User: Which surface of the target, an L,D-TPase catalytic domain-containing protein from Pseudomonadota, does this antibody Fv cover?
Target: MSLSPPALLPEAERADLIRVWKARRWMAVYRDGIERAAFPVALGFAPQGHKREQGDGRTPEGEYIISGRNPRSRFHLSLRVSYPGPDDALQAREHGVDPGGDIMVHGTPSGRDGDWTQGCIAVSDAHVEWLWQRVAIGTRIVIAP
Starting design: VH: QVQLQQSGAELVKPGASVKLSCKASGYTFTDYDMYWVKQRPGQGLEWIGEIDTETGKTNFNEKFKSKATLTVDKSSSTAYMQLSSLTSEDSAVYYCTRDFYIDYWGQGTLVTVSA VL: DIQMTQSPASLSVSVGETVTITCRASENIYNLLAWYQQKQGKSPQLLVYAADNLADGVPSRFSGSGSGTQYSLKINSLQSEDFGSYYCQHGVNGKKTFGGGTKLEIK

Here is the predicted structure of the unmutated complex.
């Protein structure tokens, strides 16, 4: 009775770049330099500045990849961002803190407004469904301030 | 404030070409794509295509791929659309607009193709 | 390519009425849909993006809704400045196709 999420589309129809502009609360998705879709996002509850440690409520800034796919997320579908990267881990170690992790692009439960995550990037359930079919592990994601 | 200022009306003969301009101000030109839209008198809107103002890469509605050429001049923050081999079907108002969902529209340029 | 069917093509209504305009897509467009208003003699203006997000400065009597293949723009308590033409547009898979438009005339 459970339905599996849709399979990835053929490679030629997949995204090769995701861009997020935190100040704009905006995501755009590209293939071969052509924007394929764009939509609003919600950020972590402390949306200013790059994530530095577990629990700070900030959304990371920088260049990452999609490193995982979870079809059974509590937030519908989720795509894992490769935070912390090497530079993030180094900075956290120098400050004696846990950099955190588990930064996802995921869906949105009903009744959520504004920037409500712990640092993840939330989109609507319809938008994460669109992403799911087009975003493979290894897809670049660039998160700007 | 964001502004898209389009060039003035054009009266041209069939078979000729025309180059329309769209000068942007009030924002960083290369941060946003530029879109072009056609509207014939009394008719609806048609998307012509878009240009990435940073890279110059274009994406077209297939209907207009052989009709329109899109370019930019970053130094003057100006986008251009050249329409070739004009016919009466090309008589329309042409709009430039910034990005799909972040909506600033130029005032439109009327092109009239007349013998 | 995704076909967009907008209805009605025209509508004659009185000030104070509630109006609903619909767009149907030939396949799922994942809420990647915008609504525009064009007043006579003017450039179009964005009303709604991503199906249900009101653009800045748009009065709250406007709302967008829908999912999948069916989307609507609703105008509650129509005002005289609301007459003109309305267009939906999808932005899926690198294409930005407009619906055929709805001409809203004040009775």
């Amino acid at each position: 009775m459970s339905l599996s999420p849709p399979a990835l589309l053929p490679e030629a129809e997949r995204a090769d770049l995701i861009r997020v502009w935190k100040a704009r609360r905006w995501m755009a998705v590209y293939r071969d330099g052509i924007e394929r879709a764009a939509f609003p996002v919600a950020l972590g509850f402390a949306p200013q500045g790059h994530k530095r440690e577990q629990g700070d409520g900030r959304t990371p800034e920088g260049e990452y990849i999609i490193s995982g796919r979870n079809p059974r997320s509590r937030f519908h579908l989720s795509l894992r961002v490769s935070y912390p990267g090497p530079d993030d881990a180094l900075q956290a170690r120098e400050h004696g803190v846990d950099p955190g992790g588990d930064i996802m692009v995921h869906g949105t439960p009903s009744g959520r407004d504004g920037d409500w995550t712990q640092g993840c990037i939330a989109v609507s359930d319809a938008h994460v469904e669109w992403l799911w079919q087009r975003v493979a592990i290894g897809t670049r994601i660039v998160i700007a301030p | 404030q964001v502004q898209l200022q389009q060039s003035g009306a054009e009266l041209v003969k069939p078979g000729a070409s025309v180059k329309l301009s769209c000068k942007a101000s009030g924002y960083t030109f290369t941060d946003y794509d530029m879109y072009w839209v056609k509207q014939r008198p009394g008719q609806g809107l048609e998307w012509i295509g878009e240009i990435d103002t940073e890279t110059g890469k274009t994406n077209f509605n297939e209907k207009f791929k052989s009709k329109a050429t899109l370019t930019v001049d970053k130094s003057s923050s100006t986008a251009y659309m050249q329409l070739s081999s004009l016919t009466s079907e090309d008589s329309a108002v042409y709009y430039c607009t910034r990005d799909f969902y972040i909506d600033y529209w130029g005032q439109g340029t009327l092109v009239t193709v007349s013998a | 390519d995704i076909q967009m069917t907008q209805s009605p093509a025209s509508l004659s209504v009185s000030v104070g009425e509630t109006v609903t305009i619909t767009c149907r897509a030939s396949e799922n467009i994942y809420n990647l849909l915008a609504w525009y208003q064009q007043k006579q003699g003017k450039s179009p203006q964005l009303l709604v993006y991503a199906a249900d997000n009101l653009a800045d400065g748009v009065p709250s009597r406007f709302s967008g809704s829908g999912s999948g293949t069916q989307y609507s723009l609703k105008i509650n308590s129509l005002q005289s400045e609301d007459f003109g033409s309305y267009y939906c547009q999808h932005g899926v898979n690198g294409k930005k196709t407009f619906g055929g438009g709805t001409k809203l005339e004040i009775k």

Model: It covers a strand region, including target W26 and I34 through P40, and a helical face from A126 to R134. The heavy chain sits by target R24, W26 and the stretch around I34, while the light chain bridges strand and helix. Numbering is sequential along each chain, not an antibody scheme. All structures and binding outcomes here are predictions, with no measured affinities behind them. Each trial is compared with the incumbent, the best design so far.

User: Light-chain V92 only grazes target R36 and W130. Suppose someone swaps in V92S. Would that be an upgrade for binding?

Model: No, a large predicted downgrade. The variant has no reliable docked position. Such light contacts hardly explain the loss, though the branched valine may help shape its loop.

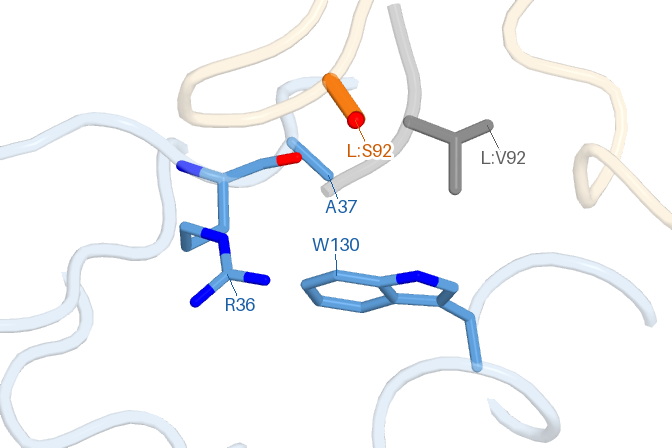
Light-chain V92S overlaid on the earlier pose near target R36, A37 and W130, with the old side chain gray, the new one orange and target residues blue. Dashes in these pictures mark polar contacts in a single prediction; only those that persist from model to model count as bonds in the text.

User: Heavy-chain D99 forms a salt bridge with target R24 and lies near target E35. Can I order D99S without worrying about losing binding?

Model: Yes, predicted binding improves greatly, and this becomes the incumbent. Serine makes no lasting target contact, and heavy-chain K57 comes off target G33. Removing a negative charge beside E35 probably gains more than the salt bridge was worth.

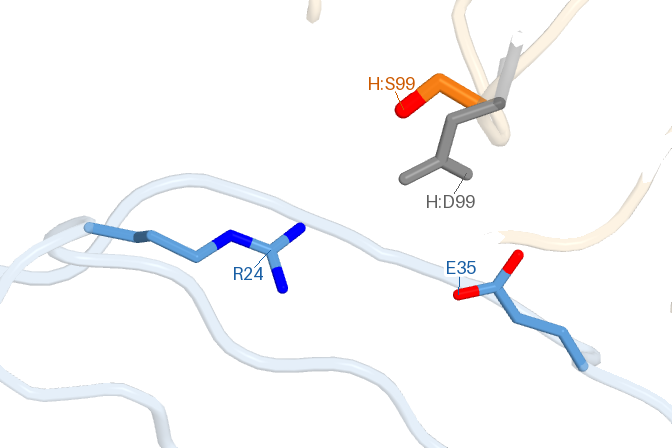
Heavy-chain D99S with target R24 and E35.

User: Light-chain Y30 rests against target E129 and W130, hydrogen-bonds to Q133, and bonds to H127 through its backbone. Is the Y30K variant predicted to bind more strongly?

Model: No, it appears to bind far more weakly, and no convincing complex emerges. Lysine could in principle pair with E129, but a flexible chain probably cannot replace a broad ring lying against the helix.

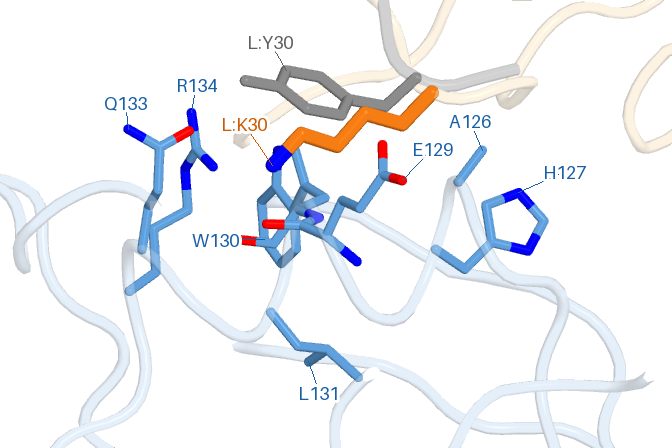
Light-chain Y30K overlaid on the earlier pose, near target H127, E129, W130 and Q133.

User: Light-chain N31 touches target A126, and light-chain G94 makes a backbone-to-backbone hydrogen bond with target R36. Does the variant with N31D and G94K retain less affinity than the incumbent?

Model: Yes, it is predicted to retain far less, and its placement is uncertain. Aspartate adds charge near an acidic residue, target E129, while lysine adds bulk at a backbone contact. This trial cannot separate their effects.

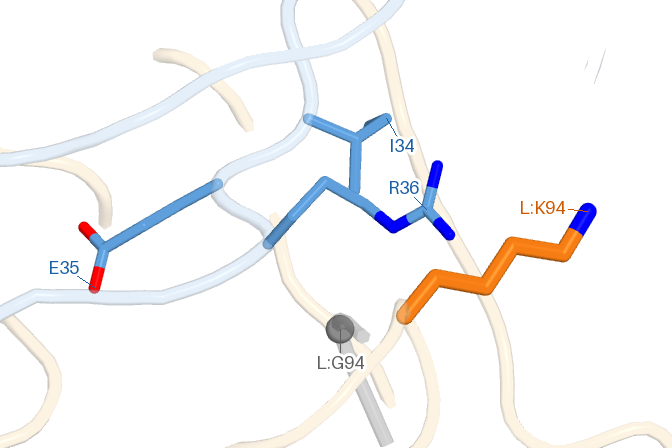
Light-chain G94K with target I34, E35 and R36.

User: Is binding impaired by light-chain G94L alone, at that same backbone contact with target R36?

Model: Yes, severely impaired in the prediction, with no dependable pose. An uncharged side chain is enough to do harm. Glycine may permit a close approach or a backbone bend that larger residues cannot manage.

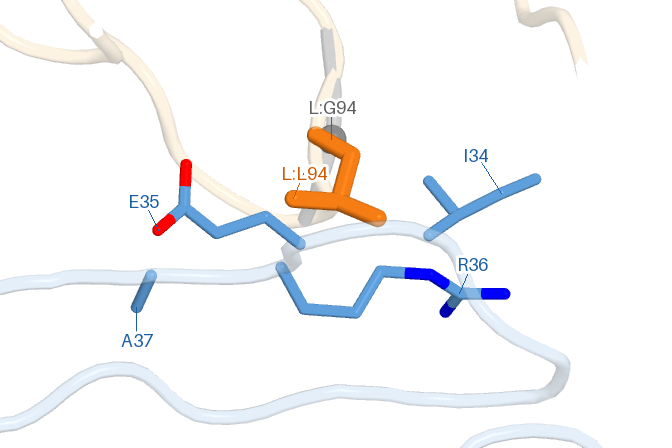
Light-chain G94L overlaid on the earlier pose, beside target I34 through A37.

User: Light-chain L32 nestles among target A37, F39, H127 and W130. Would swapping in L32R be an upgrade?

Model: No, a steep computed downgrade, leaving the docking unresolved. This largely nonpolar patch between strand and helix seems to suit a compact hydrophobe. Arginine is longer and carries a charge that is costly to bury.

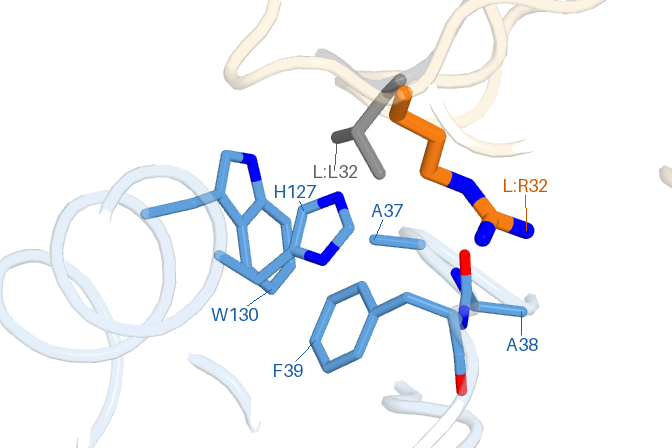
Light-chain L32R overlaid on the earlier pose, among target A37, F39, H127 and W130.

User: In the incumbent, light-chain N93 pairs backbones with target R36 and hydrogen-bonds to W130 and R134. Can I order N93Y without risking binding?

Model: No, binding likely drops sharply. The variant finds no trustworthy position on the target. Tyrosine is probably too large for a spot where a short polar group reaches both helix residues.

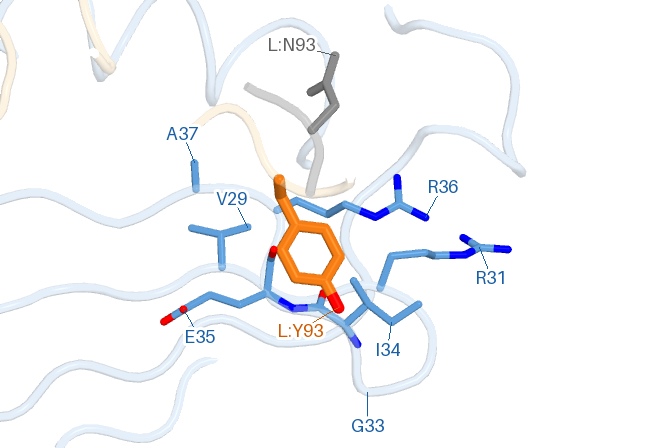
Light-chain N93Y overlaid on the earlier pose, near target I34, E35, R36 and A37.

User: Light-chain G94 meets target R36 through the backbone. Is G94D predicted to bind more strongly?

Model: No, it appears much weaker, again without a settled pose. An acid near an arginine sounds attractive, but target E35 is close too. Since leucine also fares badly, the likelier explanation is that this position needs glycine's smallness or flexibility.

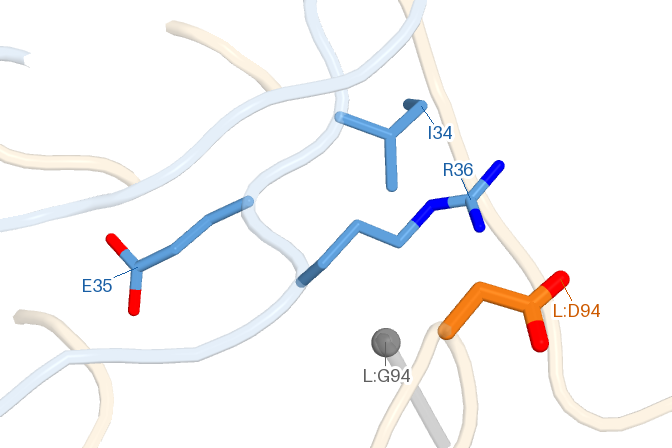
Light-chain G94D with target I34, E35 and R36.

User: Heavy-chain Y101 leans on target W26, and light-chain Y30 lies along target E129 and W130, bonding to H127 and Q133. With heavy-chain Y101F and light-chain Y30L, does the variant retain less affinity?

Model: Yes, far less by prediction, and no clear binding arrangement remains. Both positions lose a hydroxyl, and light-chain position 30 also loses its ring. That loss is a plausible cause given Y30K, but neither swap is isolated.

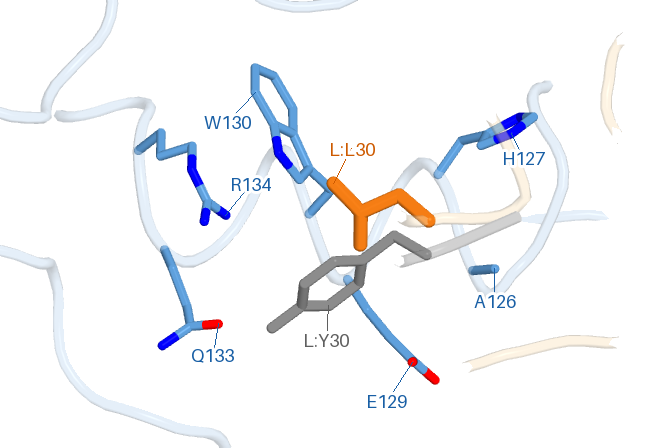
Light-chain Y30L overlaid on the earlier pose, near target H127, E129, W130 and Q133.

User: Light-chain Y30 and N93 both contact target W130, with Y30 also bonding to Q133 and N93 to R134. Is binding impaired by Y30F together with N93Y?

Model: Yes, modelled binding is badly impaired, and the complex is poorly defined. N93Y does that on its own, so this says little about whether phenylalanine could replace Y30.

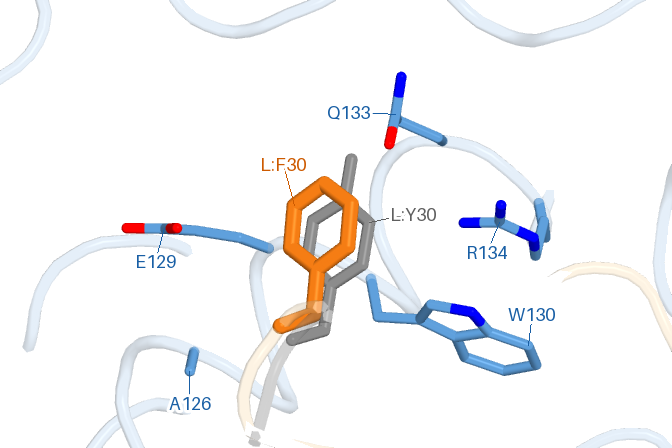
Light-chain Y30F with target E129, W130 and Q133.

User: Suppose light-chain N93, with its hydrogen bonds to target R36, W130 and R134, is swapped instead as N93D. Would that be an upgrade?

Model: Yes, a large predicted upgrade, carried forward with heavy-chain D99S as the incumbent. Aspartate keeps the bonds to R36 and W130, settles against W130, and forms a salt bridge with R134. It likely succeeds by preserving asparagine's shape while adding a complementary charge.

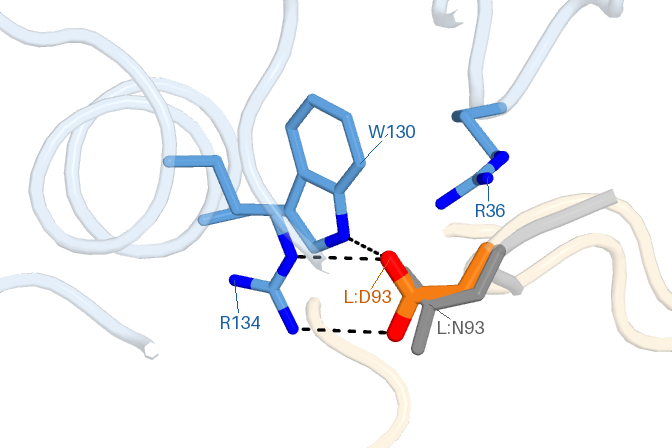
Light-chain N93D with target R36, W130 and R134.

User: Light-chain L32 still sits against target A37, F39, H127 and W130. Can I order L32F without losing binding?

Model: No, binding likely drops, though less drastically than with arginine. Phenylalanine touches the same residues, so the contacts don't explain the decline. Its larger, rigid ring may simply fit less comfortably.

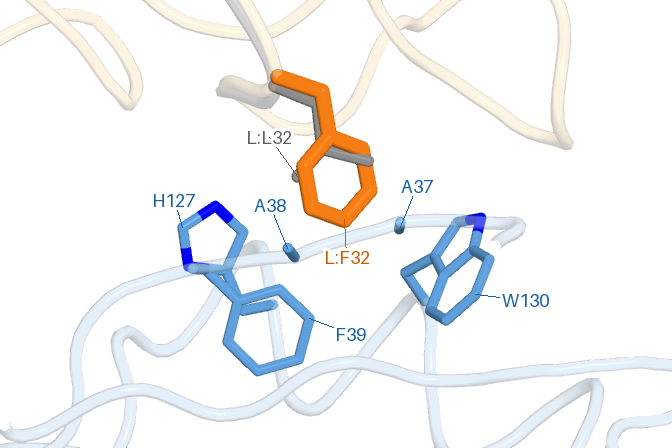
Light-chain L32F with target A37, F39, H127 and W130.

User: Heavy-chain I102 has no stable target contact, and light-chain G91 just brushes target R36 and A37. Is a variant with heavy-chain I102F and light-chain G91S predicted to bind more strongly?

Model: Yes, it appears stronger, and both swaps join the incumbent. F102 stays off the target, and S91 only skims R36. Elsewhere, heavy-chain F100 gains packing with target R36 and A37, and heavy-chain Y101 bonds to the backbone of target A38. Heavy-chain Y32 leaves target R24, and light-chain A50 leaves target P40. The benefit may come from repositioned loops, but neither swap can take the credit alone.

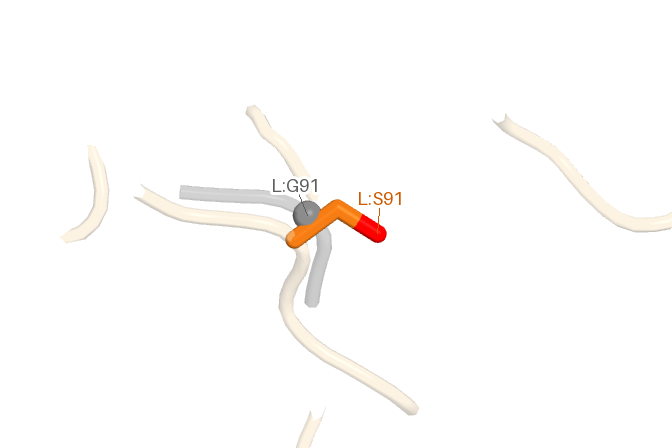
Light-chain G91S, with no target residue close enough to be drawn.

User: Heavy-chain E50 scarcely reaches target I34, while light-chain Y30 keeps its contacts with target H127, E129, W130 and Q133. Does heavy-chain E50Y plus light-chain Y30R retain less affinity than the incumbent?

Model: Yes, it is expected to retain less. Y50 lies against I34 and bonds to the backbone of target G33 and E35. R30 still packs along the helix and forms a salt bridge with E129, but the bonds to H127 and Q133 disappear, as does light-chain D93's bond to W130. The helix losses may outweigh the gains, although the swaps cannot be judged separately.

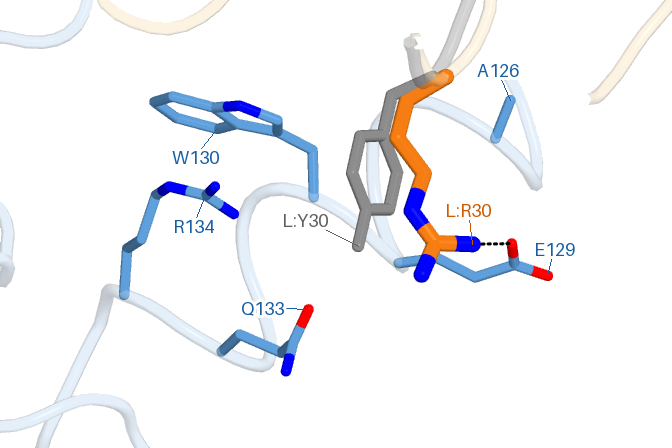
Light-chain Y30R with target E129, W130 and Q133.

User: Heavy-chain Y101 touches target W26 and bonds to the A38 backbone, and light-chain S91 grazes target R36. Is binding impaired by heavy-chain Y101S with light-chain S91G?

Model: No, predicted binding is roughly preserved, and the incumbent stays. S101 loses touch with the target, G91 brushes R36 and A37, and heavy-chain F100 comes off R36. Meanwhile heavy-chain Y32 returns to target R24, heavy-chain Y35 bonds to target E35, and light-chain A50 regains target P40. These gains may offset the losses, so Y101 looks dispensable, at least in this pairing.

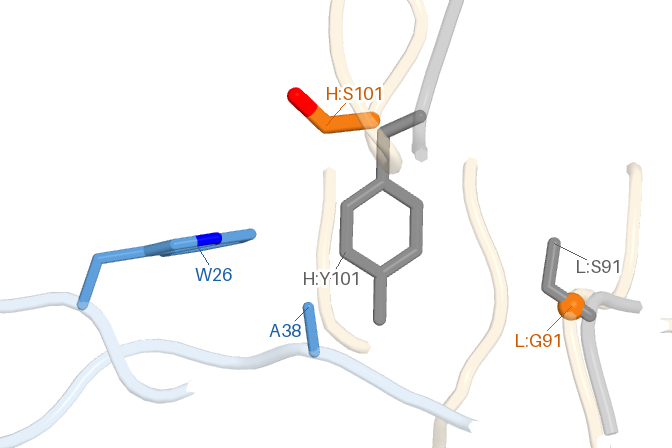
Heavy-chain Y101S and light-chain S91G with target W26 and A38.

User: Suppose light-chain Y30I goes in alone, replacing the tyrosine that contacts target H127, E129, W130 and Q133. Would that be an upgrade?

Model: No, a major predicted downgrade. Isoleucine keeps the backbone bond to H127 and touches W130, but loses E129 and Q133. Light-chain L32 also slips off H127 and W130, and light-chain D93 loses its bond to W130. Contacts gained elsewhere do not compensate, which suggests that tyrosine helps seat its neighbors against the helix.

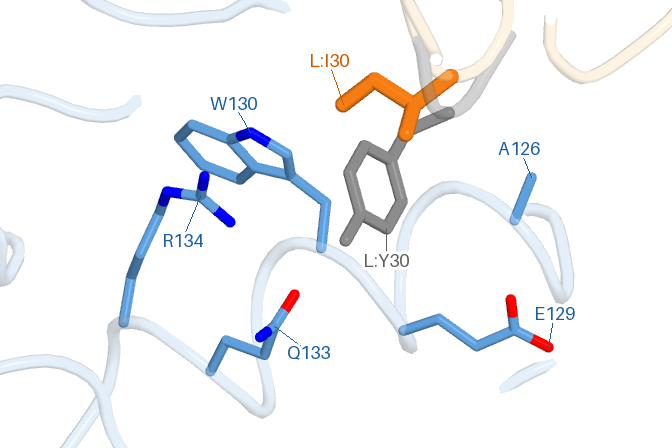
Light-chain Y30I with target E129, W130 and Q133.

User: Heavy-chain F100 lies along target E35 through A38. Can I order F100N without worrying about binding?

Model: Yes, binding should hold steady in the prediction, so the incumbent is kept. Asparagine gives up R36 and A37, still touches E35 and A38, and hydrogen-bonds to E35. Light-chain G94 also recovers a backbone bond with R36 that the incumbent lacks. Polar contacts seem to make up for the lost packing.

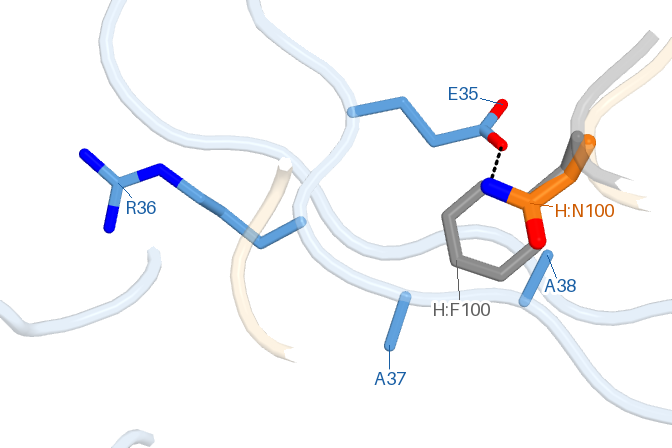
Heavy-chain F100N with target E35, R36, A37 and A38.

User: Which design is best overall, and what does this target want from a binder?

Model: The best carries heavy-chain D99S and I102F with light-chain G91S and N93D. It has a confidently modelled interface and is predicted to bind far better than the start.
Final design: VH: QVQLQQSGAELVKPGASVKLSCKASGYTFTDYDMYWVKQRPGQGLEWIGEIDTETGKTNFNEKFKSKATLTVDKSSSTAYMQLSSLTSEDSAVYYCTRSFYFDYWGQGTLVTVSA VL: DIQMTQSPASLSVSVGETVTITCRASENIYNLLAWYQQKQGKSPQLLVYAADNLADGVPSRFSGSGSGTQYSLKINSLQSEDFGSYYCQHSVDGKKTFGGGTKLEIK

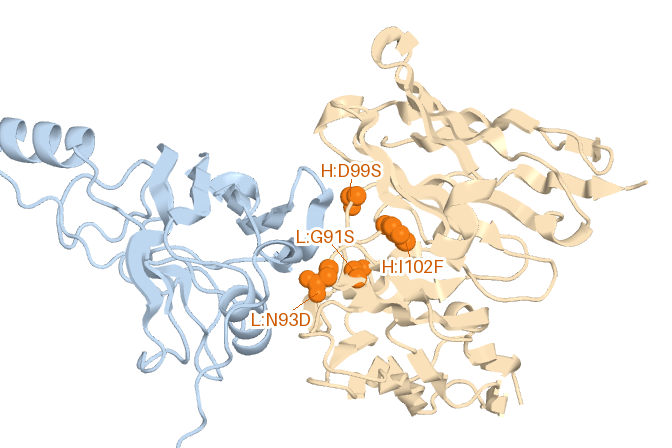
The whole final complex, with the target pale blue, the binder pale orange and side chains that differ from the start as orange spheres.

The predictions favor a closely fitted light chain around target W130. They prefer tyrosine at light-chain 30 along the helix, leucine at 32 between helix and strand, and aspartate at 93 to pair with target R134. Light-chain V92 and G94 are best kept, probably for loop shape.

The heavy chain appears more forgiving. The predictions favor neutral serine over aspartate at position 99 near target E35, accept phenylalanine or asparagine at 100, and support heavy-chain F102 with light-chain S91 as a pair. They disfavor losing the ring at light-chain 30, adding bulk at 32 or 93, and introducing a side chain at 94, even where a new charge seems to have a partner nearby.